The surface this binder covers is a mixed one: neighbouring strands offer exposed backbone and greasy side chains, while charged residues gather on a helix and on the loops around them. It belongs to the CdiA-CT RNAse A domain-containing protein from Alphaproteobacteria, the target throughout. CdiA proteins are known for carrying toxic C-terminal domains into neighbouring bacteria.

Nothing here was measured in a laboratory: the structures are models, and each effect was called from a structure prediction model's own score for the interface.

Target sequence: MMERVRKSQWGNLLAHGGLQRDVSFDSRESANDLVNRTLEINAQRVDEVAPGEKDRAYFTTRFGYRTGREAYITKDGVMYMRNTYGVAIYIVRDRRSSRGYHVQSAFPYNEGD

The binder is a nanobody, a single antibody domain that reaches its target mainly through three loops, CDR1 to CDR3. Residues are numbered sequentially along each chain.

Starting nanobody: QVQLVESGGGLVQPGGSLRLSCAASGFTGRINAMGWYRQAPGKQRELVARFVEDDDTDYADSVKGRFTISGDNAKNTVYLQMNSLKPEDTAVYYCNALQPAPGYRGIIYHYWGQGTQVTVSS

A model of the two together, with the target as the first chain:
């Protein structure tokens, strides 16, 4: 189901030429749960960064349920919201972290779309 | 104005090779990832290969050992070397660039090229 984006979100989306998506998890609790699950599913990629030798990694996972929302702009300039069913995570090696990395970005995401 | 321009597609026999190029221009800020996706008729677009700031690569299982992604930071260009091509590799190949904002929420700058057709047919 599509719904129009609120006016304040329009300002954020339009500031960068309308080639952007504004994404959000439903809550901080949902975000923490989904991020932790995505890290666990991609443990091999995480291990390549810590304790491995890569400086960073980016990976996605698709879930069988809604992970969040994204706002996007049609060619006619109308903004709509869609559900997302995936999560993307970007991690960076961080020797100051007890885990050896930190999550630089994590967001709900429909890969390939 | 931001542009991604693909080139190098075409018709090739099974077992042949092609090299795709994607040149990025007009970007401000850091491009965190560039890569290649493909879409065959009636199918969803799928990841083929991704470069993450010249340090991390990711490949679809179906192309591992046959395809190699590489980049030239000086030219803001990524390449996809496709060897041992099969009929199932037939698709439109799209270049993609991604600039996610830091944190757990934000604005994702997501750019697609126009696509280049690859056809593997005897």
């Amino acid at each position: 189901m599509m719904e129009r984006v609120r006016k304040s979100q329009w300002g954020n989306l339009l500031a960068h030429g309308g080639l952007q998506r504004d994404v959000s998890f439903d809550s901080r609790e949902s975000a923490n749960d989904l991020v932790n699950r995505t890290l666990e599913i991609n443990a091999q990629r995480v291990d390549e960064v810590a304790p491995g030798e890569k400086d960073r990694a980016y990976f996605t996972t698709r879930f069988g349920y809604r992970t969040g929302r994204e706002a996007y702009i049609t060619k006619d300039g109308v903004m709509y919201m869609r559900n997302t069913y995936g999560v993307a995570i970007y991690i960076v090696r961080d020797r100051r972290s007890s885990r050896g990395y930190h999550v630089q970005s994590a967001f709900p995401y429909n890969e390939g779309d | 104005q931001v542009q991604l321009v693909e080139s190098g597609g075409g018709l090739v026999q099974p077992g042949g090779s092609l090299r795709l190029s994607c040149a990025a221009s007009g970007f401000t800020g850091r491009i965190n990832a560039m890569g290649w996706y493909r879409q065959a008729p009636g199918k969803q677009r799928e990841l083929v290969a991704r470069f993450v700031e010249d340090d991390d690569t990711d490949y679809a299982d179906s192309v591992k050992g046959r395809f190699t992604i590489s980049g030239d930071n000086a030219k803001n260009t990524v390449y996809l070397q496709m060897n041992s091509l099969k009929p199932e590799d037939t698709a439109v190949y799209y270049c993609n660039a991604l600039q996610p904002a830091p944190g757990y929420r934000g604005i994702i700058y997501h750019y697609w090229g126009q696509g280049t057709q690859v056809t593997v047919s005897s």

In the starting model, the binder's CDR3 ran beside the target strand L19 to V23, with backbone hydrogen bonds from binder residues G106, I108 and H110 to target V23, R21 and L19. Its CDR2 faced the charged region, where binder D56 and D58 met target R45, and binder R50 met target E111. Between them lay target Y58, F107 and Y109, a more aromatic area. Each design below was compared with the best one so far, called the baseline.

## Y104E

The substitution Y104E, in CDR3, was expected to give a weaker binder, so the baseline stayed as it was. Y104 had packed against target V35, V103 and A106, a largely nonpolar patch. The model did not place E104 reliably, so its new contacts cannot be read. A likely reason for the drop is that a charged side chain suits such a patch poorly.

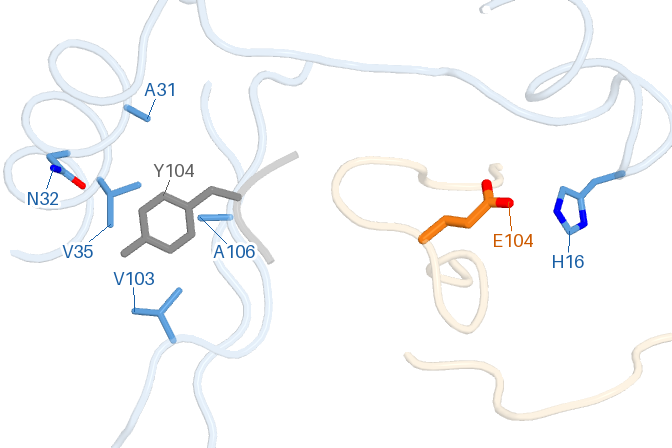
Close-up of Y104E laid onto the earlier design's pose, with the old side chain in gray, the new one in orange and target residues, including V35, V103 and A106, in blue. Here and below, any dashes link polar atoms that lie close in one sampled model; the discussion ignores those that don't recur across predictions.

## G106I

G106I, in the middle of CDR3, was predicted to weaken binding, and the baseline was kept. G106 has no side chain and had paired with target V23 through backbone hydrogen bonding. With isoleucine there, the model gave no trustworthy placement. The added bulk may have been hard to fit into the loop as it stood.

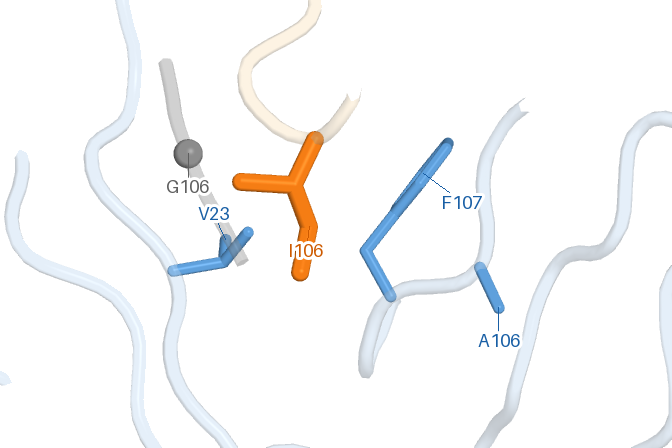
Close-up of G106I laid onto the earlier design's pose, near target V23, A106 and F107.

## P102T/Y104L

This design joined two CDR3 substitutions, P102T and Y104L, and predicted affinity was about unchanged; neither was carried forward. P102 had only grazed target Q104 and S105, while Y104 had packed on V35, V103 and A106. Neither new side chain was placed with confidence. Leucine is still nonpolar, which may be why the patch tolerated it, but the pair cannot be separated.

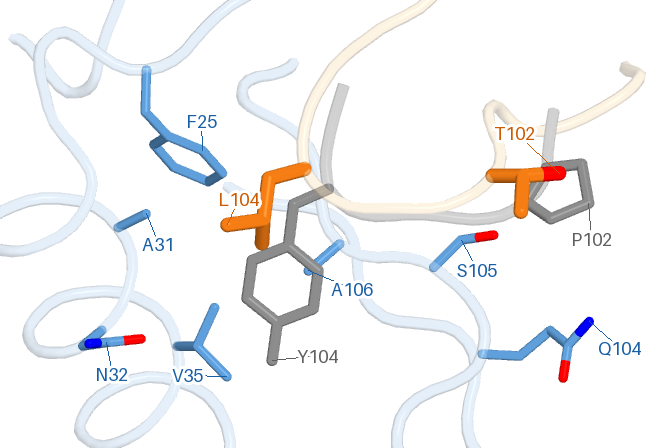
Close-up of P102T and Y104L, with target residues including V35, Q104, S105 and A106.

## Y111F

For Y111F, near the end of CDR3, the predicted effect was close to neutral, and the baseline did not change. Y111 had packed on target L19; F111 packed on G18 instead. Elsewhere, binder D55 lost a hydrogen bond to the backbone of target R56. Phenylalanine lacks only tyrosine's hydroxyl, which had no hydrogen bond to the target in this baseline, so a small effect is reasonable.

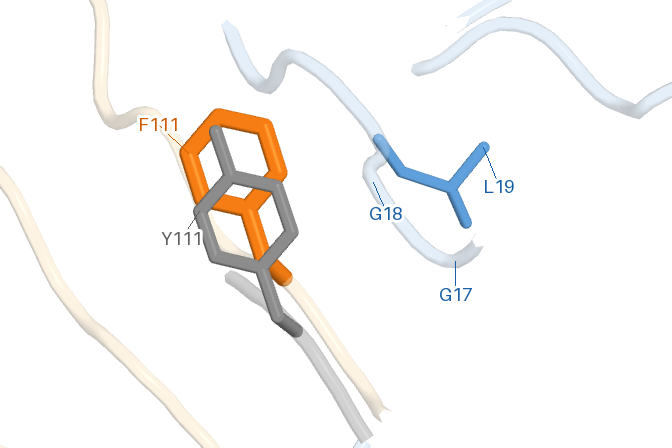
Close-up of Y111F, with target G17, G18 and L19.

## R50P/D56F

R50P and D56F, both in CDR2, were together expected to hurt, and the baseline stood. R50 had packed on target Y58 and formed a salt bridge with E111. D56 had bridged to R45 and K54, packed on A57 and hydrogen-bonded to the backbone of Y58, despite lying near the like-charged E48. The new residues had no dependable placement. Both substitutions removed a charge that had a partner, a probable cause, though the shares of each are unknown.

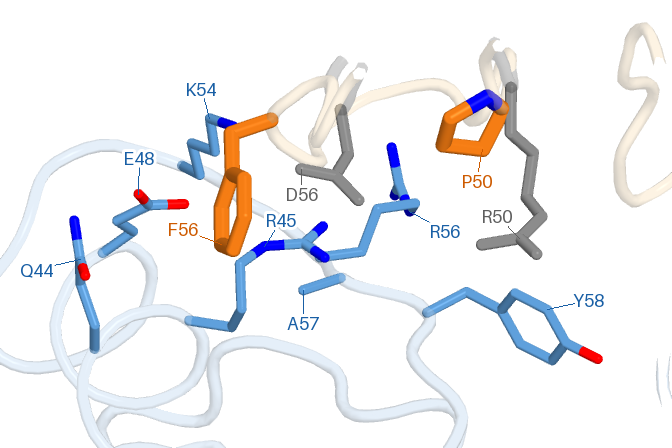
Close-up of R50P and D56F laid onto the earlier design's pose, with target residues including R45, K54 and Y58.

## G106V

Predicted affinity was lower with G106V, and the substitution was not kept. The glycine's backbone pairing with target V23 was again the contact at stake, and the model was again unsure where the new residue sat. Valine is smaller than isoleucine but still far bulkier than glycine, so crowding remains a plausible explanation.

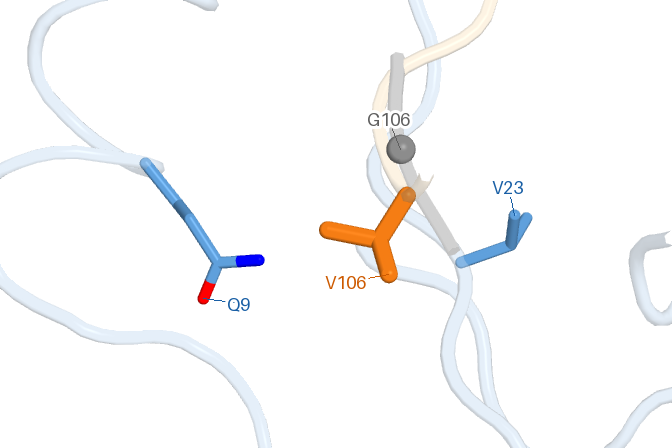
Close-up of G106V, with target Q9 and V23.

## R50F

R50F, a single CDR2 substitution, was predicted to give a weaker binder, leaving the baseline in place. Arginine had done two jobs, packing on target Y58 and pairing its positive charge with E111. Phenylalanine could in principle do the first but not the second. Its position was too uncertain to check, but the lost charge pairing is the simplest explanation.

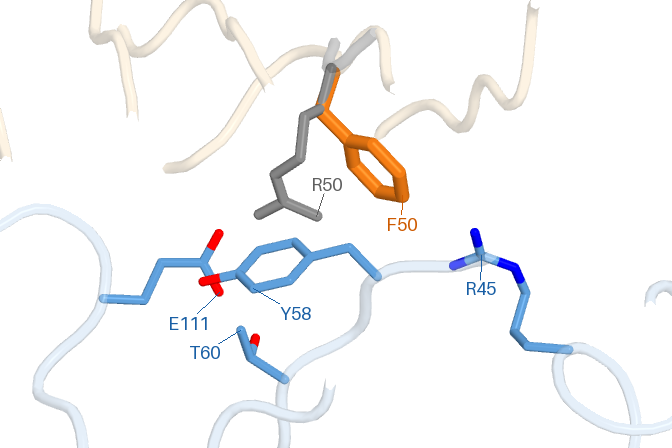
Close-up of R50F laid onto the earlier design's pose, with target R45, Y58, T60 and E111.

## Y104G/G106I

Y104G and G106I were combined in CDR3, and no clear change in binding was predicted; the baseline was retained. G104 made no lasting contact with the target, giving up tyrosine's packing. I106 kept the backbone pairing with target V23 and also packed on it, and binder Y111 gained packing on G18. Against this, binder R45 lost its packing on G112, and D55 lost its packing on target D55 and its hydrogen bond to the backbone of R56. Gains and losses may have roughly cancelled. G106I alone had fared worse, so its effect appears to depend on its neighbours.

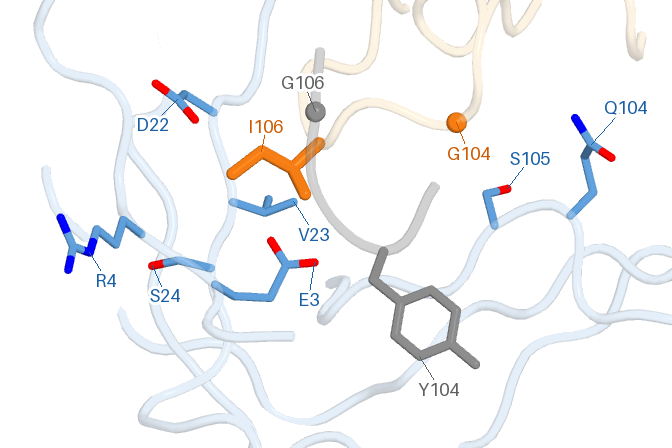
Close-up of Y104G and G106I, with target residues including V23, S24, Q104 and S105.

## D56E

D56E, in CDR2, had a negative predicted effect, so the baseline kept its aspartate. D56 had formed salt bridges with target R45 and K54, packed on A57 and hydrogen-bonded to the backbone of Y58. Glutamate carries the same charge on a longer side chain, and the model could not settle its position. The extra length may have fitted this closely occupied spot less well.

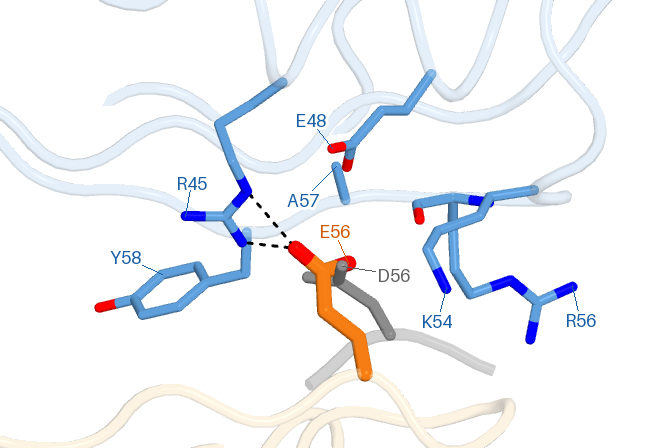
Close-up of D56E, with target residues including R45, K54, A57 and Y58.

## V52A/G106R

V52A in CDR2 and G106R in CDR3 were tried together and predicted to weaken binding; neither entered the baseline. V52 had packed on target R56, Y58 and Y90, and G106 had its backbone pairing with V23. Neither replacement was confidently positioned. Alanine offers less nonpolar surface, while arginine brings bulk and charge beside a valine. Either could have contributed, and this design cannot say which did.

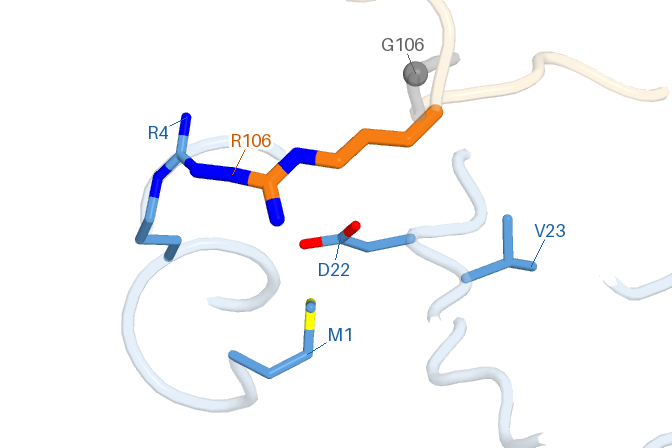
Close-up of G106R, with target M1, R4, D22 and V23.

## P100I/G106I

P100I and G106I, two CDR3 substitutions made together, were predicted to strengthen binding, and this design became the new baseline. I100 packed on target F107, as P100 had. I106 packed on V23 and F107, although its backbone pairing with V23 was no longer seen. Binder D54 gained a salt bridge with R56, and Y111 gained packing on G17 and G18. Several backbone hydrogen bonds disappeared: A101 to S105, and G103 to Q104 and A106. The added nonpolar contact may have outweighed them. G106I alone had been unfavorable and P100I was not tested alone, so the credit belongs to the pair.

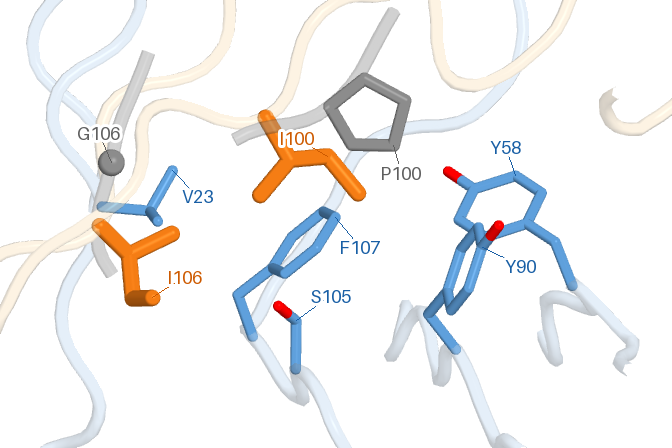
Close-up of P100I and G106I, with target V23, Y58, Y90, S105 and F107.

## A33I

With A33I, in CDR1, predicted affinity was higher, and the substitution joined the baseline. A33 had made no lasting contact with the target, whereas I33 packed on Y58. Binder I108 also gained packing on Y109, while E53 lost its packing on R56. The larger nonpolar side chain probably helped by covering part of the Y58 ring.

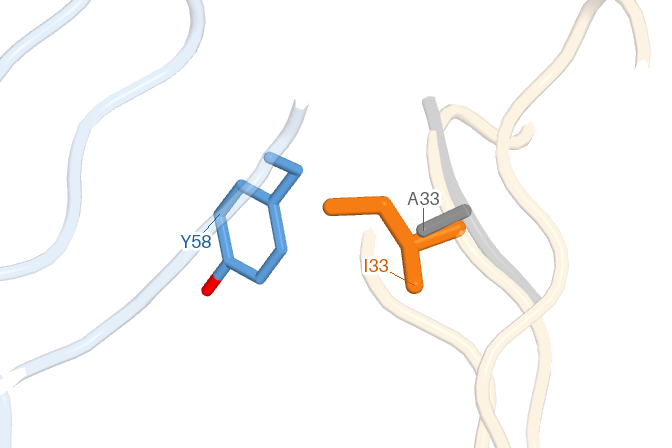
Close-up of A33I, with target Y58.

## I108E

I108E, in CDR3, was expected to make a weaker binder, and the baseline was unchanged. The backbone pairing with target R21 survived, as did packing on F107, but packing on Y109 was lost. Binder H110 also lost its hydrogen bond to Y109, and R105 came near the like-charged R4. E53 gained packing on R56 and a backbone hydrogen bond to it, apparently too little to compensate. A charged side chain is a poor match for the aromatic surface of F107 and Y109.

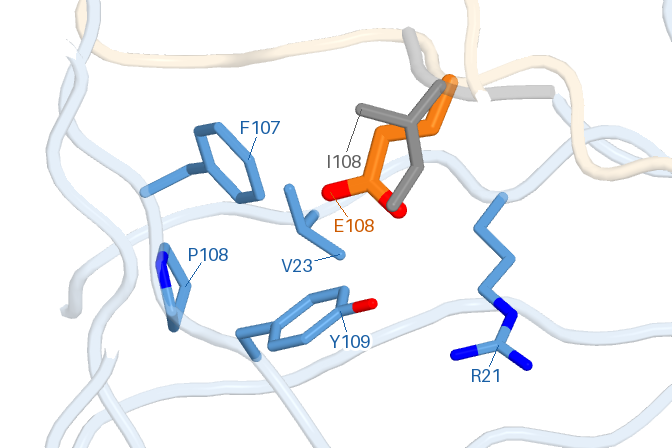
Close-up of I108E, with target residues including R21, F107 and Y109.

## D56R/L98R

D56R in CDR2 and L98R in CDR3 were together predicted to weaken binding by a large margin, and the baseline held. D56 had bridged to target R45 and K54, while L98 had packed on Y58. Neither arginine was placed reliably. D56R puts a positive charge where the target already presents R45, K54 and R56, so repulsion is a likely factor. How much L98R added cannot be told.

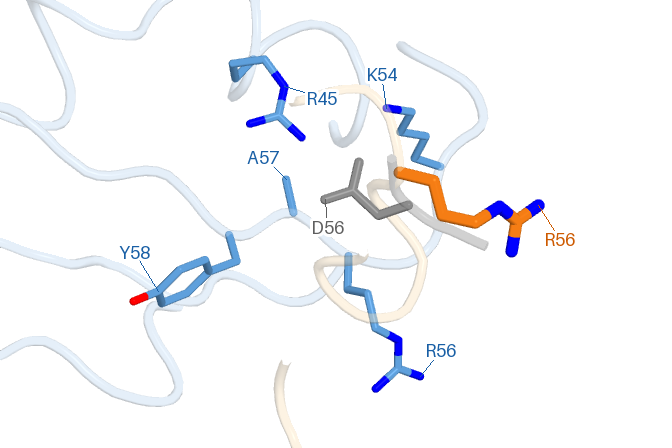
Close-up of D56R laid onto the earlier design's pose, with target R45, K54, R56, A57 and Y58.

## I33Q

I33Q replaced the CDR1 isoleucine with glutamine and was expected to hurt, so I33 stayed in the baseline. Q33 still packed on target Y58 and even gained a hydrogen bond to Y90. Binder L98 gained packing on Y109, but V52, D56 and D58 lost packing on R56, K54 and R45 respectively. Glutamine is more polar, and the new hydrogen bond may not have repaid the cost of burying it against an aromatic ring.

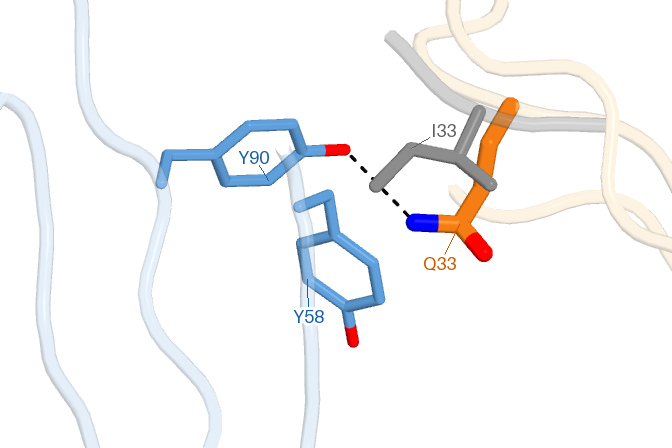
Close-up of I33Q, with target Y58 and Y90.

## H110Q

H110Q, late in CDR3, had a positive predicted effect and was carried into the baseline. H110 had packed on target R21 and Y109 and hydrogen-bonded to Y109. Q110 kept the backbone pairing with L19, packed on that residue, and hydrogen-bonded to R21 and to the backbone of D113. Glutamine's polar side chain seems to have suited these polar partners better than histidine did.

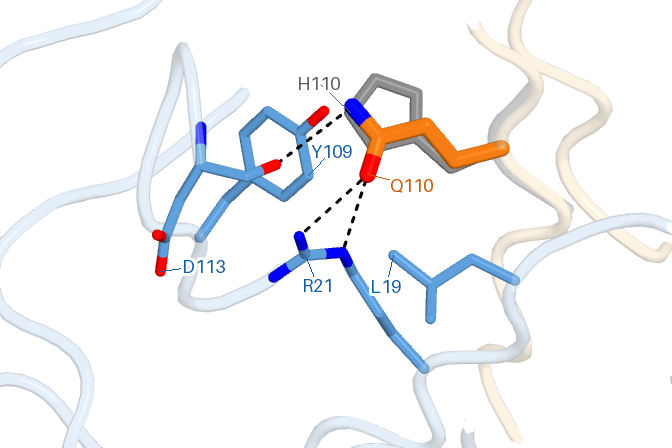
Close-up of H110Q, with target L19, R21, Y109 and D113.

## L98M/P102R

L98M and P102R, both in CDR3, were predicted to strengthen binding together, and both entered the baseline. L98 had only skimmed target Y58 and Y109; M98 packed on Y109. P102 had no lasting contact, while R102 packed on Q104 and hydrogen-bonded to its backbone. Binder I106 also gained packing on S105 and I108 on R21, though Q110 lost its hydrogen bond to the backbone of D113. Longer side chains reaching more of the target may explain the gain, but neither substitution was isolated.

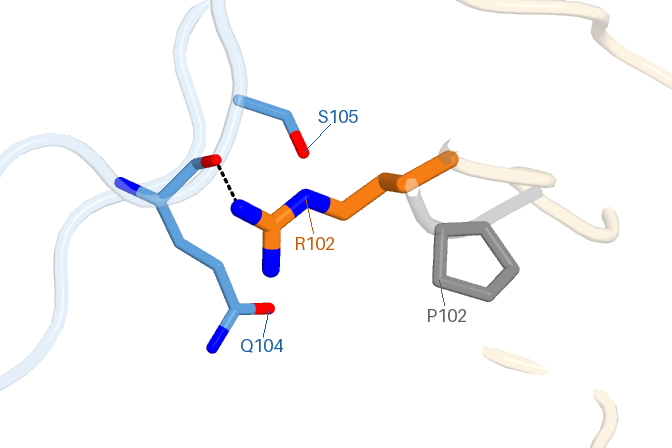
Close-up of P102R, with target Q104 and S105.

## D55T/Y111F

D55T in CDR2 and Y111F in CDR3 left predicted affinity about level, and the baseline was not replaced. D55 had packed on target K54 and D55 and hydrogen-bonded to the backbone of D55 and R56, despite its like charge near D55. T55 kept only slight contact there. F111 still packed on G18 but lost tyrosine's packing on, and hydrogen bond to, H16. Binder E53 gained a salt bridge with R56, and M98 gained packing on Y58. These gains, with relief of the like-charge contact, may have balanced the losses.

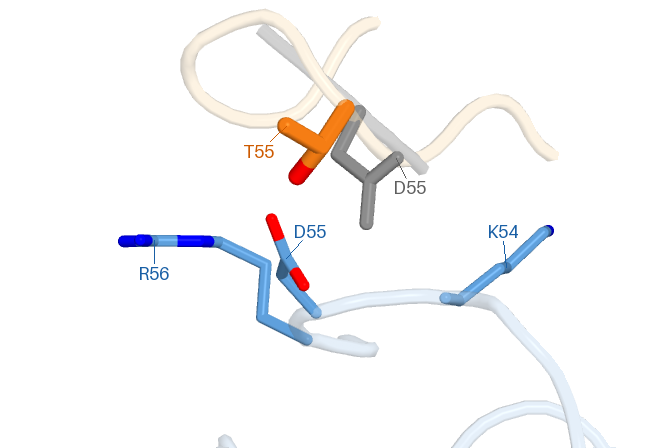
Close-up of D55T, with target K54, D55 and R56.

## The best design and what the target wants

The overall best was the baseline carrying P100I, G106I, A33I, H110Q, L98M and P102R. Its predicted affinity was far higher than that of the starting design, and its interface was modelled with confidence.

Final nanobody: QVQLVESGGGLVQPGGSLRLSCAASGFTGRINIMGWYRQAPGKQRELVARFVEDDDTDYADSVKGRFTISGDNAKNTVYLQMNSLKPEDTAVYYCNAMQIARGYRIIIYQYWGQGTQVTVSS

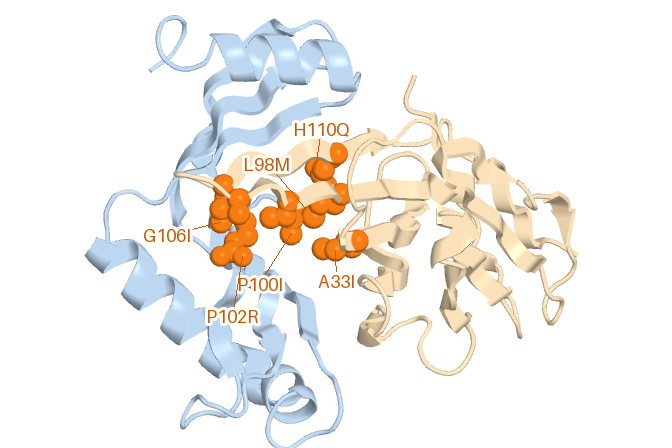
The whole final complex, with the target in pale blue, the binder in pale orange and the side chains that differ from the start as orange spheres.

The predictions favor a binder that matches two kinds of surface at once. Against the charged region, CDR2 does best with its original charges. Position 50 wants arginine, which packs on target Y58 and pairs with E111. Position 56 wants aspartate, facing R45 and K54: even glutamate was predicted to be worse there, and the design that included arginine was much worse.

Around target Y58, F107 and Y109, nonpolar side chains are favored. Isoleucine at 33 was preferred to both alanine and glutamine, and isoleucine at 108 to glutamate. Position 106 depends on context: isoleucine was unfavorable alone, roughly neutral with Y104G and favorable with P100I. Bulk there should therefore be tested with changes nearby, not by itself.

Along the strand from L19 to V23, CDR3 should keep its backbone pairing where it can, with glutamine at 110 adding polar contacts. Methionine at 98 and arginine at 102 are promising as a pair, their separate effects unknown. Position 104 should avoid glutamate. Position 111 accepts phenylalanine with little predicted change, and position 55 may accept threonine, though that was seen only alongside Y111F.

The broad lesson is to place charge opposite its partner, keep it off the greasy patches, and add bulk only where the loop can take it.